User: The target is the protein translation factor SUI1 homolog from the DPANN group.

Target sequence: MEICPKCGLPKEACICGKLIRSRQKIKIIRDKRRFGKIVTVVSGFDDESDLREIAKELKSELACGGTYKDKKIELQGDQVKKAKQKLINMEFEVEDM

Starting nanobody, numbered sequentially along the chain: QVQLVESGGGMVQPGGSLRLSCAASGFTISSYAMSWVRRAPGKGPEWVSYISSFRNRILYADSVKGRFTISRDNAKNTLYLQMNSLKPEDTALYYCARIDRSYGYEIYWGQGTQVTVSS

This is the structural model for those sequences.
Amino acid sequence: MEICPKCGLPKEACICGKLIRSRQKIKIIRDKRRFGKIVTVVSGFDDESDLREIAKELKSELACGGTYKDKKIELQGDQVKKAKQKLINMEFEVEDM
Amino acid sequence: QVQLVESGGGMVQPGGSLRLSCAASGFTISSYAMSWVRRAPGKGPEWVSYISSFRNRILYADSVKGRFTISRDNAKNTLYLQMNSLKPEDTALYYCARIDRSYGYEIYWGQGTQVTVSS
Repeated sequence: MEICPKCGLPKEACICGKLIRSRQKIKIIRDKRRFGKIVTVVSGFDDESDLREIAKELKSELACGGTYKDKKIELQGDQVKKAKQKLINMEFEVEDM
Repeated sequence: QVQLVESGGGMVQPGGSLRLSCAASGFTISSYAMSWVRRAPGKGPEWVSYISSFRNRILYADSVKGRFTISRDNAKNTLYLQMNSLKPEDTALYYCARIDRSYGYEIYWGQGTQVTVSS
């Protein structure tokens, strides 16, 4: 049985056209800070209306600290892989780096 | 082990109502997108309804919109499909599905529950 690579449903039951909400592409990068600390920066959001809740979901799922401002979310530590997984499951398009 | 168990199906007359349940174990139902899919005799899978993991975004197939309602109860780890105004065309084996888009697009299915709408 073929699975649609975007929505995860069988190809015959694909709902990709119904899932499109936004054209924003989310970027996730590592940023080295002082004393060798690593933060994960999540950016590319169109506005700030959902940032508080998106940050809450990321911090809870990844069990890490973090902040948000200026359309960006900062997570403590190297969270690139985990953040990508969570954002994809939240129906965001994440840009490959 | 991830497990999904559907129940609540049965035989009803046209215009009747049923509520399907999908009990989940082995994972937290609110962490994944969930869907109802049905398969009528001799036909391929047909998508019915969808609820997202984030913000409970809800979608319905046009054929059921206004008649069916998807919901979930996180405390009971259970997905529901309330089906009203049932038609003979709704006769099918109904499955709930867990969708994971991040790794290989895994889908877990239950065994299904039969809904039969006839006079």

Expert: Every structure and effect on binding described here is predicted by computation, not measured.

User: What happens when the binder's phenylalanine 54 goes to valine in CDR2, and isoleucine 107 to tyrosine in CDR3?

Expert: Computed binding goes down, so the starting design stays. Phe54 rests against the target's Glu53, Ile54, Glu57, Met90 and Phe92, while Ile107 meets its Ile3, Gly8 and Leu9. Valine may be too small to replace the ring, but this design has no reliable placement, and neither edit can be blamed alone.

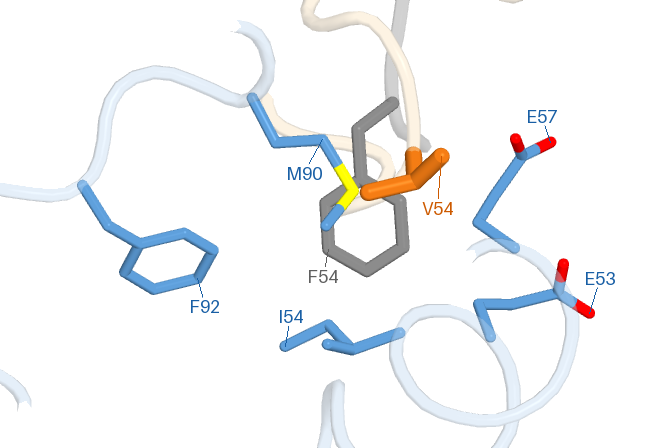
Phenylalanine 54 to valine near target Ile54, Met90 and Phe92, with the old side chain gray, the new one orange and target residues blue. The close-ups each come from a single predicted structure, whose polar contacts are dashed; only those that persist from model to model count as bonds in the text.

User: What about phenylalanine 54 to methionine, with aspartate 100 to threonine in CDR3?

Expert: This pair is inferior to the start by the score and is dropped. It removes both the aromatic ring and the carboxylate that hydrogen-bonds to target Asn89. Either loss could matter, though the modelled complex is too uncertain to show what the replacements do.

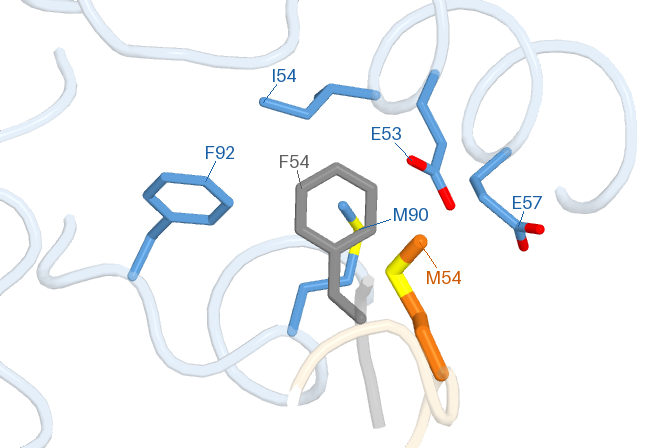
Phenylalanine 54 to methionine near target Ile54, Met90 and Phe92.

User: And arginine 101 to tyrosine with tyrosine 103 to leucine, both in CDR3?

Expert: Computed binding goes up, making this the best design so far. Arg101 offered only a hydrogen bond from its backbone to target Asn89. Tyr101 keeps that, lies against the target's Ile15, Ile88, Asn89 and Glu91, and hydrogen-bonds to Glu91 and the Ala13 backbone. Leu103 gives up a faint contact with target Gln85.

The binder also repositions: its Ser31 bonds to target Glu61, and its framework Trp47 moves from target Ala13 and Ile15 to Met1 and Pro10. A ring with a polar tip plausibly suits the mixed surface around position 101, although the edits are not separated here.

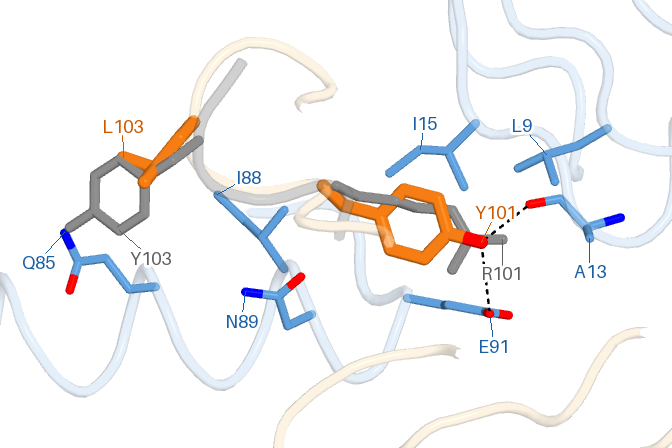
Arginine 101 to tyrosine and tyrosine 103 to leucine, with target Ala13, Ile15, Gln85, Ile88, Asn89 and Glu91.

User: Building on that, how does tyrosine 105 to glycine in CDR3 fare?

Expert: It is favored by the calculation and carried forward. In the new orientation, Tyr105 lay along the target's Cys7, Leu9, Cys14, Ile15 and Cys16 and bonded to the Ile15 backbone, whereas glycine only grazes Ile15. Those losses do not explain a gain. Perhaps less bulk lets the loop settle, as the binder's Tyr101 now leans on target Ala13 in place of Glu91.

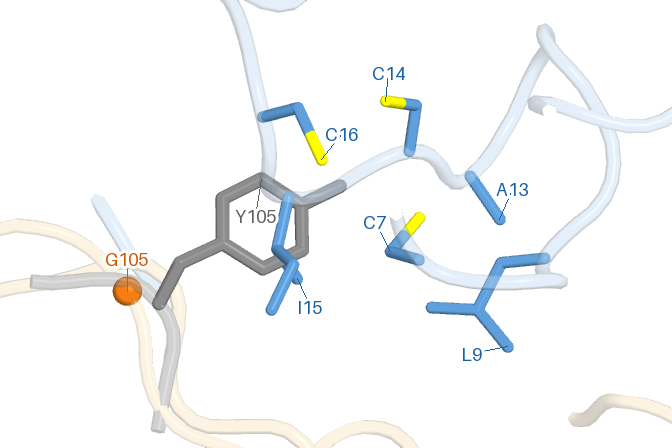
Tyrosine 105 to glycine beside target Cys7, Leu9, Cys14, Ile15 and Cys16.

User: What does leucine 103 to histidine do?

Expert: Computed binding is about level, so leucine stays. Leu103 only brushes target Gln85, while histidine rests against it and forms a hydrogen bond. That bond may do little more than replace bonds to water.

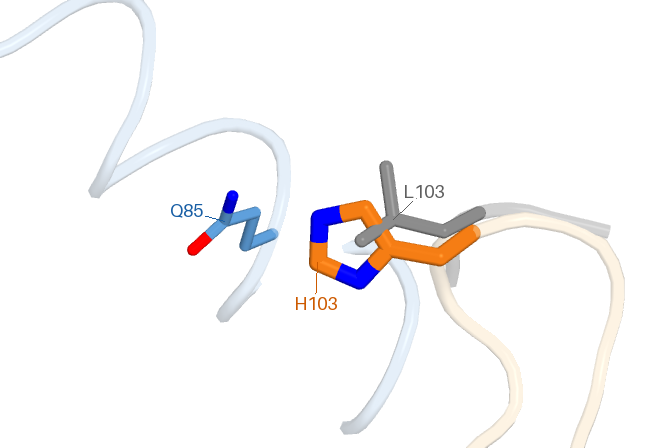
Leucine 103 to histidine beside target Gln85.

User: How about serine 31 to glutamine in CDR1, with tyrosine 101 to valine?

Expert: The calculation strongly disfavors this against the best design so far, and gives no dependable arrangement. Ser31 bonded to target Glu61, and Tyr101 spanned the target's Ala13, Ile15, Leu19 and Ile88. Valine lacks tyrosine's reach and hydroxyl, and glutamine may be too long, so both could contribute.

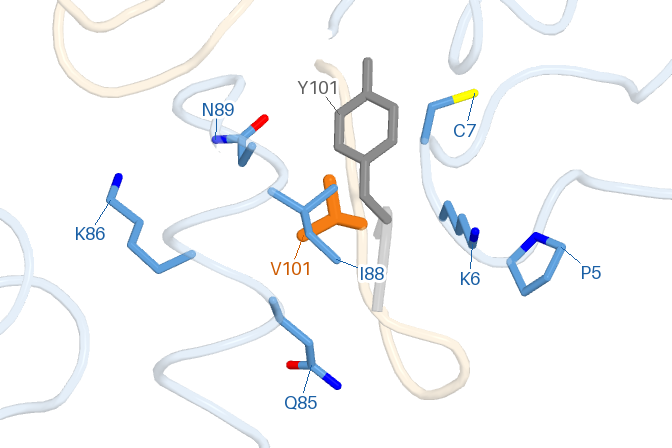
Tyrosine 101 to valine, with target Pro5, Lys6, Cys7, Ile88 and Asn89.

User: And alanine 33 to serine in CDR1, with tyrosine 101 to arginine?

Expert: Computed binding falls sharply, and neither edit is kept. Ala33 had no lasting target contact, and the new contacts cannot be trusted. The likelier cause is the return of arginine, which puts a charge where the ring met largely nonpolar target residues.

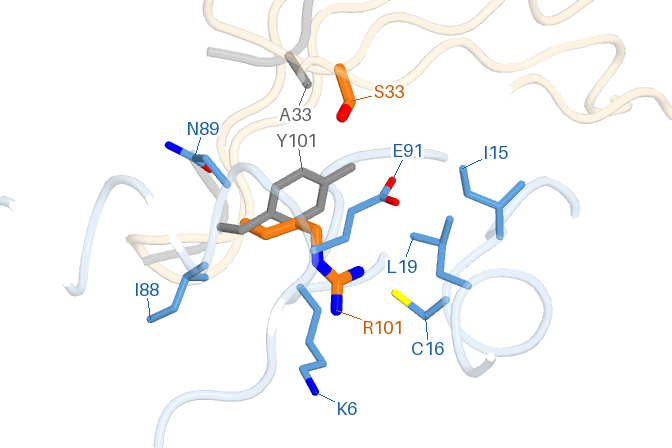
Tyrosine 101 to arginine and alanine 33 to serine, with target Ile15, Leu19, Ile88 and Asn89.

User: What comes of tyrosine 50 to asparagine in CDR2 and serine 102 to asparagine in CDR3?

Expert: The design is far inferior by the score and is set aside. Tyr50 touched target Ala13 and hydrogen-bonded to Glu91, while Ser102 sat against target Gln85. Asparagine could be too short at 50 or too bulky at 102, but without a credible model of the complex this remains a guess.

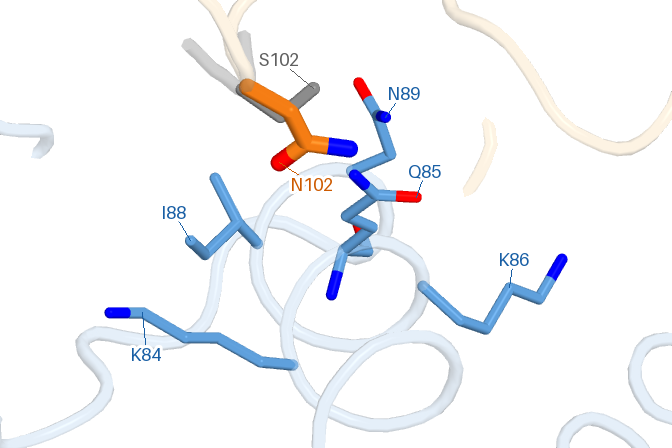
Serine 102 to asparagine, overlaid on the earlier design's pose, near target Gln85, Ile88 and Asn89.

User: What about isoleucine 107 to leucine alone?

Expert: Computed binding goes down, so isoleucine stays. Ile107 nestles against the target's Leu9 and Ile15, whereas leucine merely skims Cys7. The binder's Arg55 also loses its salt bridge to target Glu53. Since both side chains are similarly hydrophobic, branching appears to matter here.

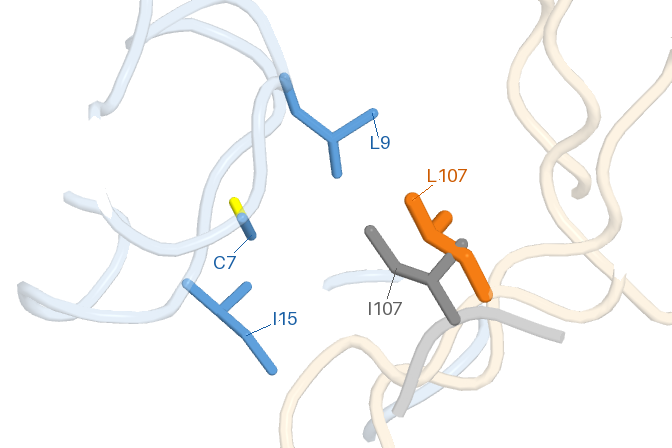
Isoleucine 107 to leucine near target Cys7, Leu9 and Ile15.

User: Suppose CDR2 takes arginine 55 to serine and arginine 57 to histidine, alongside tyrosine 101 to valine?

Expert: That combination is heavily disfavored by the calculation and discarded. Arg55 formed a salt bridge with target Glu53, and Arg57 with target Glu12 and Glu91. Those positive charges disappear together with the Tyr101 ring, and the binder cannot be placed reliably, so the cost cannot be divided among the edits.

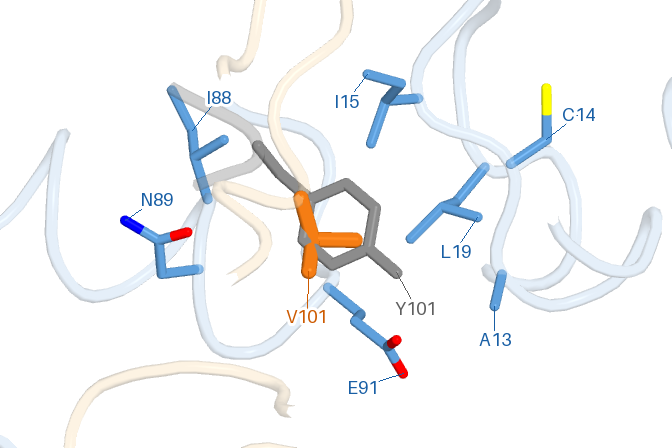
Tyrosine 101 to valine, overlaid on the earlier design's pose, among target Ala13, Ile15, Leu19 and Ile88.

User: How does tyrosine 32 to serine in CDR1 do?

Expert: Computed binding drops steeply, and tyrosine is retained. Tyr32 made only glancing contact with target Asn89, and serine makes none that persists. Elsewhere, the binder's Ser31, Phe54 and Arg55 lose contacts with the target's Glu61, Glu57 and Glu53, respectively. The ring may therefore brace the loops facing this helical surface.

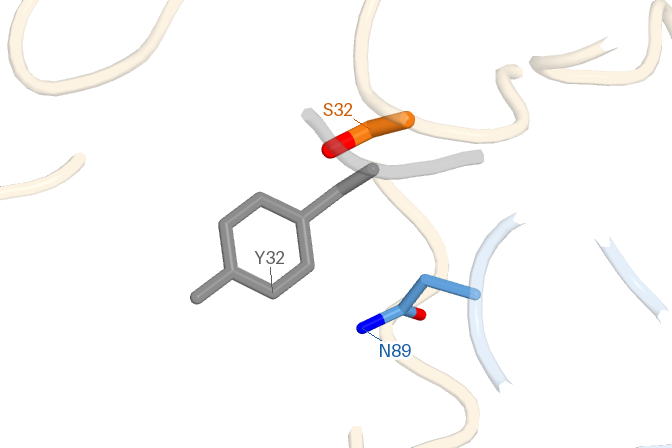
Tyrosine 32 to serine near target Asn89.

User: What if tyrosine 32 to serine comes with alanine 33 to serine and, in CDR2, isoleucine 58 to lysine?

Expert: By the score, this is far inferior to the best design so far. Ser33 just reaches target Asn89, while Ser32 and Lys58 find no stable partner. The binder reorients, breaking Ser31's bond to target Glu61 and sliding Trp47 from target Met1 and Ile3 to Ala13 and Ile15. Losing Tyr32 could be enough to account for the decline.

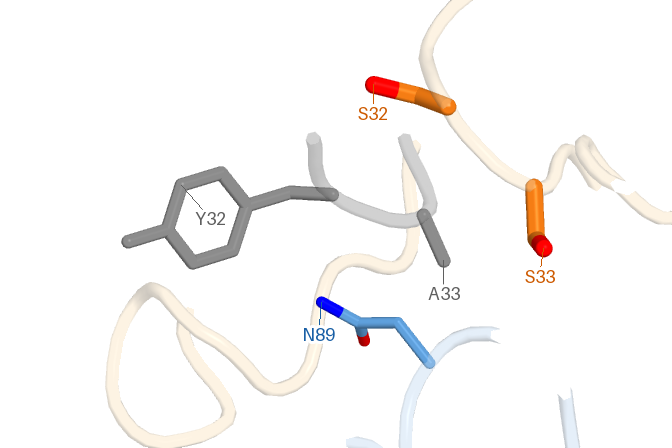
Alanine 33 to serine and tyrosine 32 to serine near target Asn89.

User: And tyrosine 101 to methionine by itself?

Expert: Computed binding goes down a long way, so Tyr101 stays. Methionine preserves the backbone bond to target Asn89 but loses the hydrogen bond to Ala13 and the packing against Ala13, Ile15, Leu19 and Ile88, and the binder moves. This isolates position 101 and suggests that a flexible hydrophobic chain cannot replace a rigid, hydroxyl-tipped ring.

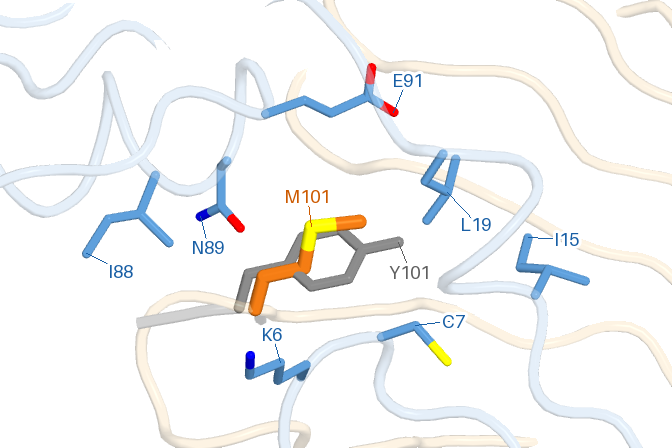
Tyrosine 101 to methionine, with target Ile15, Leu19, Ile88 and Asn89.

User: What is the effect of glycine 105 to methionine?

Expert: The calculation disfavors it, and glycine remains. Methionine adds contact with the target's Cys7, Leu9, Ile15 and Cys16, but the binder's Ile107 loses target Leu9, its Tyr101 loses Leu19, and its Leu59 loses Met1. As with tyrosine here, bulk seems to cost more in overall fit than it earns locally.

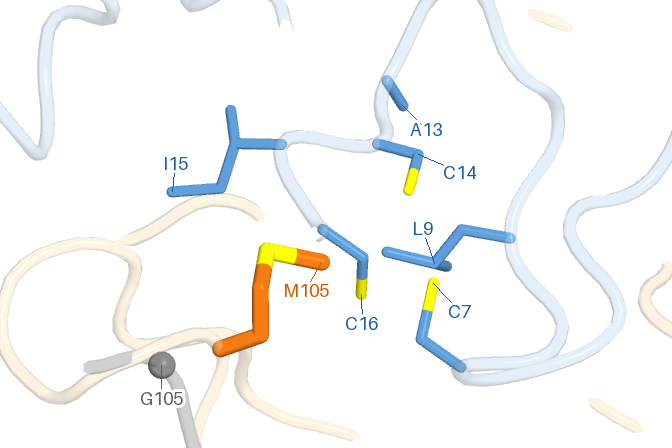
Glycine 105 to methionine beside target Cys7, Leu9, Ile15 and Cys16.

User: How about serine 31 to threonine?

Expert: It is far inferior by the score and is not kept. Threonine still hydrogen-bonds to target Glu61, although the binder's Tyr101 loses touch with target Leu19. The contacts do not explain so large a penalty for an added methyl group.

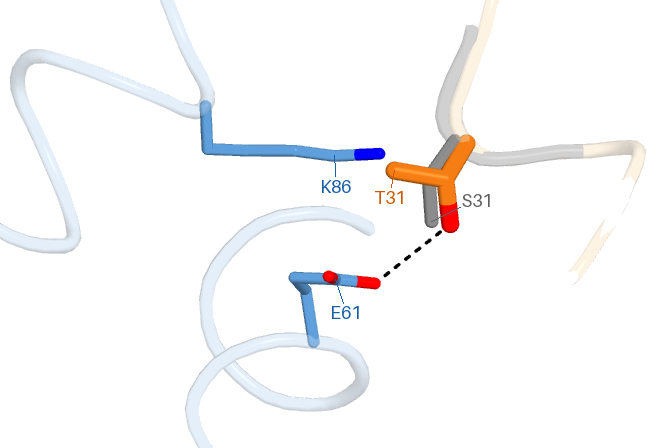
Serine 31 to threonine near target Glu61 and Lys86.

User: And glycine 104 to isoleucine in CDR3?

Expert: Computed binding declines, so glycine stays. Neither residue holds a contact with the target. One possibility is that the loop needs a backbone shape that glycine adopts more easily.

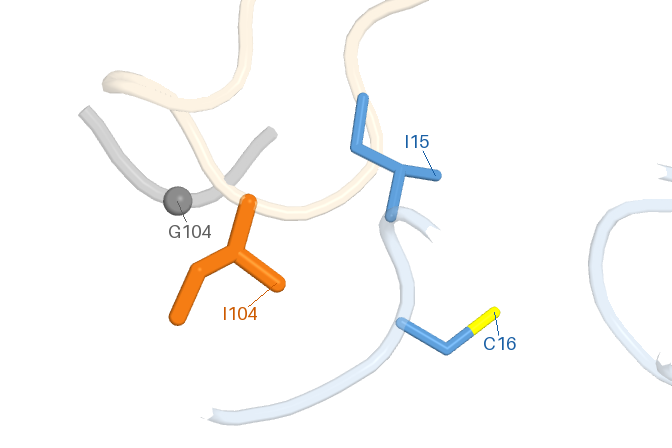
Glycine 104 to isoleucine, with target Ile15 and Cys16.

User: What does arginine 57 to tyrosine do?

Expert: The calculation has no clear preference, and arginine is retained. Arg57 pairs with the target's Glu12 and Glu91 and bonds to the Glu12 backbone, but also sits near the positive Arg21. Tyrosine gives up those bonds and lies against Arg21, so relieved repulsion and new packing may offset the lost attraction.

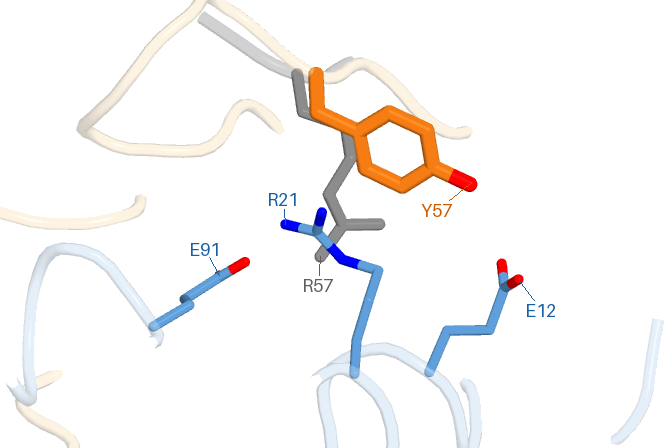
Arginine 57 to tyrosine among target Glu12, Arg21 and Glu91.

User: What about tyrosine 50 to glycine with phenylalanine 54 to tryptophan?

Expert: Computed binding falls far below that of the best design so far, and the orientation is uncertain. Glycine removes the side chain that reached target Ala13 and Glu91, while tryptophan may crowd the target's Ile54, Met90 and Phe92. Either could be responsible.

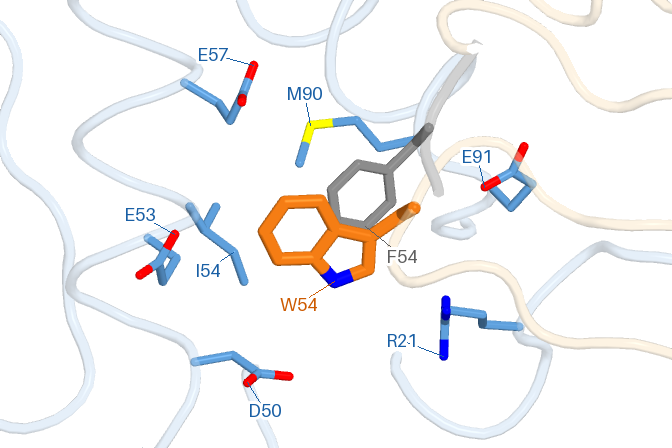
Phenylalanine 54 to tryptophan near target Glu53, Ile54, Glu57 and Met90.

User: And serine 35 to methionine in CDR1, asparagine 56 to glycine in CDR2, and serine 102 to alanine?

Expert: This design is superior by the score, and all three edits are kept. Met35 settles against target Leu9, which serine hardly reached. Ala102 keeps contact with target Gln85 and adds Ile88, while position 56 stays off the target. The binder's Ile99 and Ile107 lose target Leu9, and its Ser53 loses a bond to the target's Asn89 backbone. Better nonpolar packing may outweigh those losses, but no single edit can be credited.

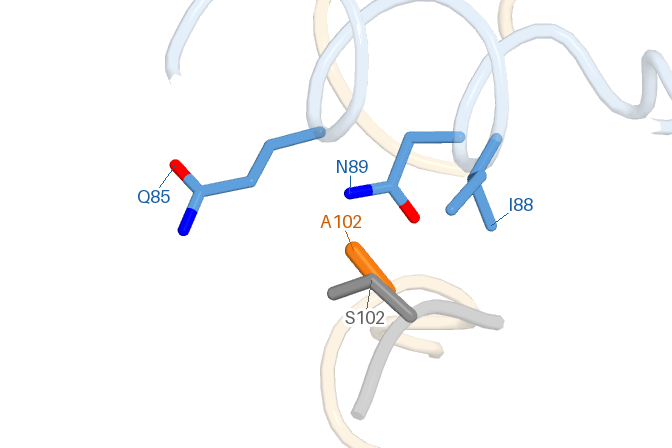
Serine 102 to alanine beside target Gln85, Ile88 and Asn89.

User: Which design is best overall?

Expert: The one just described: QVQLVESGGGMVQPGGSLRLSCAASGFTISSYAMMWVRRAPGKGPEWVSYISSFRGRILYADSVKGRFTISRDNAKNTLYLQMNSLKPEDTALYYCARIDYALGGEIYWGQGTQVTVSS

It carries serine 35 to methionine, asparagine 56 to glycine, arginine 101 to tyrosine, serine 102 to alanine, tyrosine 103 to leucine and tyrosine 105 to glycine. Its computed binding is far above the start's, and its interface is predicted with moderate confidence.

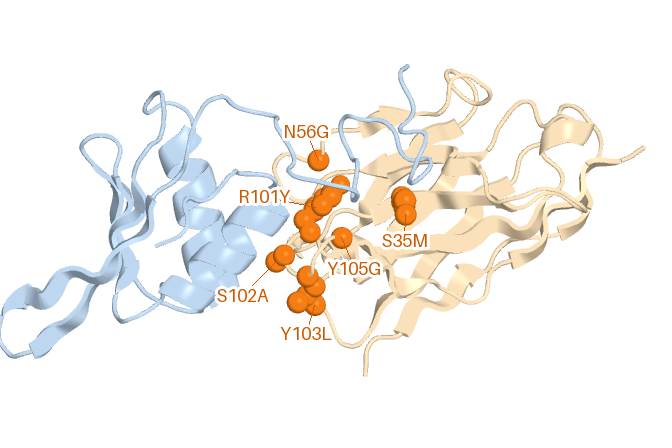
The final complex, with the target pale blue, the binder pale orange and side chains that differ from the start as orange spheres.

User: What does this target want from a binder?

Expert: The predictions most clearly favor tyrosine at binder position 101, linking the target's Ala13, Ile15 and Leu19 to its Ile88 and Asn89. Single edits also support Ser31 facing target Glu61, Tyr32 next to it, Ile107 against target Ile15, and glycines at 104 and 105.

With less certainty, because the edits come in groups, they favor Phe54 on the target's Ile54, Met90 and Phe92 patch, Met35 on target Leu9, and a small Ala102 by target Gln85 and Ile88. The same caution covers the binder's polar Tyr50, Arg55 and Asp100, which meet the target's Glu91, its Asp50 and Glu53, and its Asn89, respectively. Binder positions 57 and 103 tolerate tyrosine and histidine, respectively.

The predictions argue against removing the rings at 32 and 101, adding bulk at 104 or 105, and assuming that conservative swaps at 31 or 107 are harmless.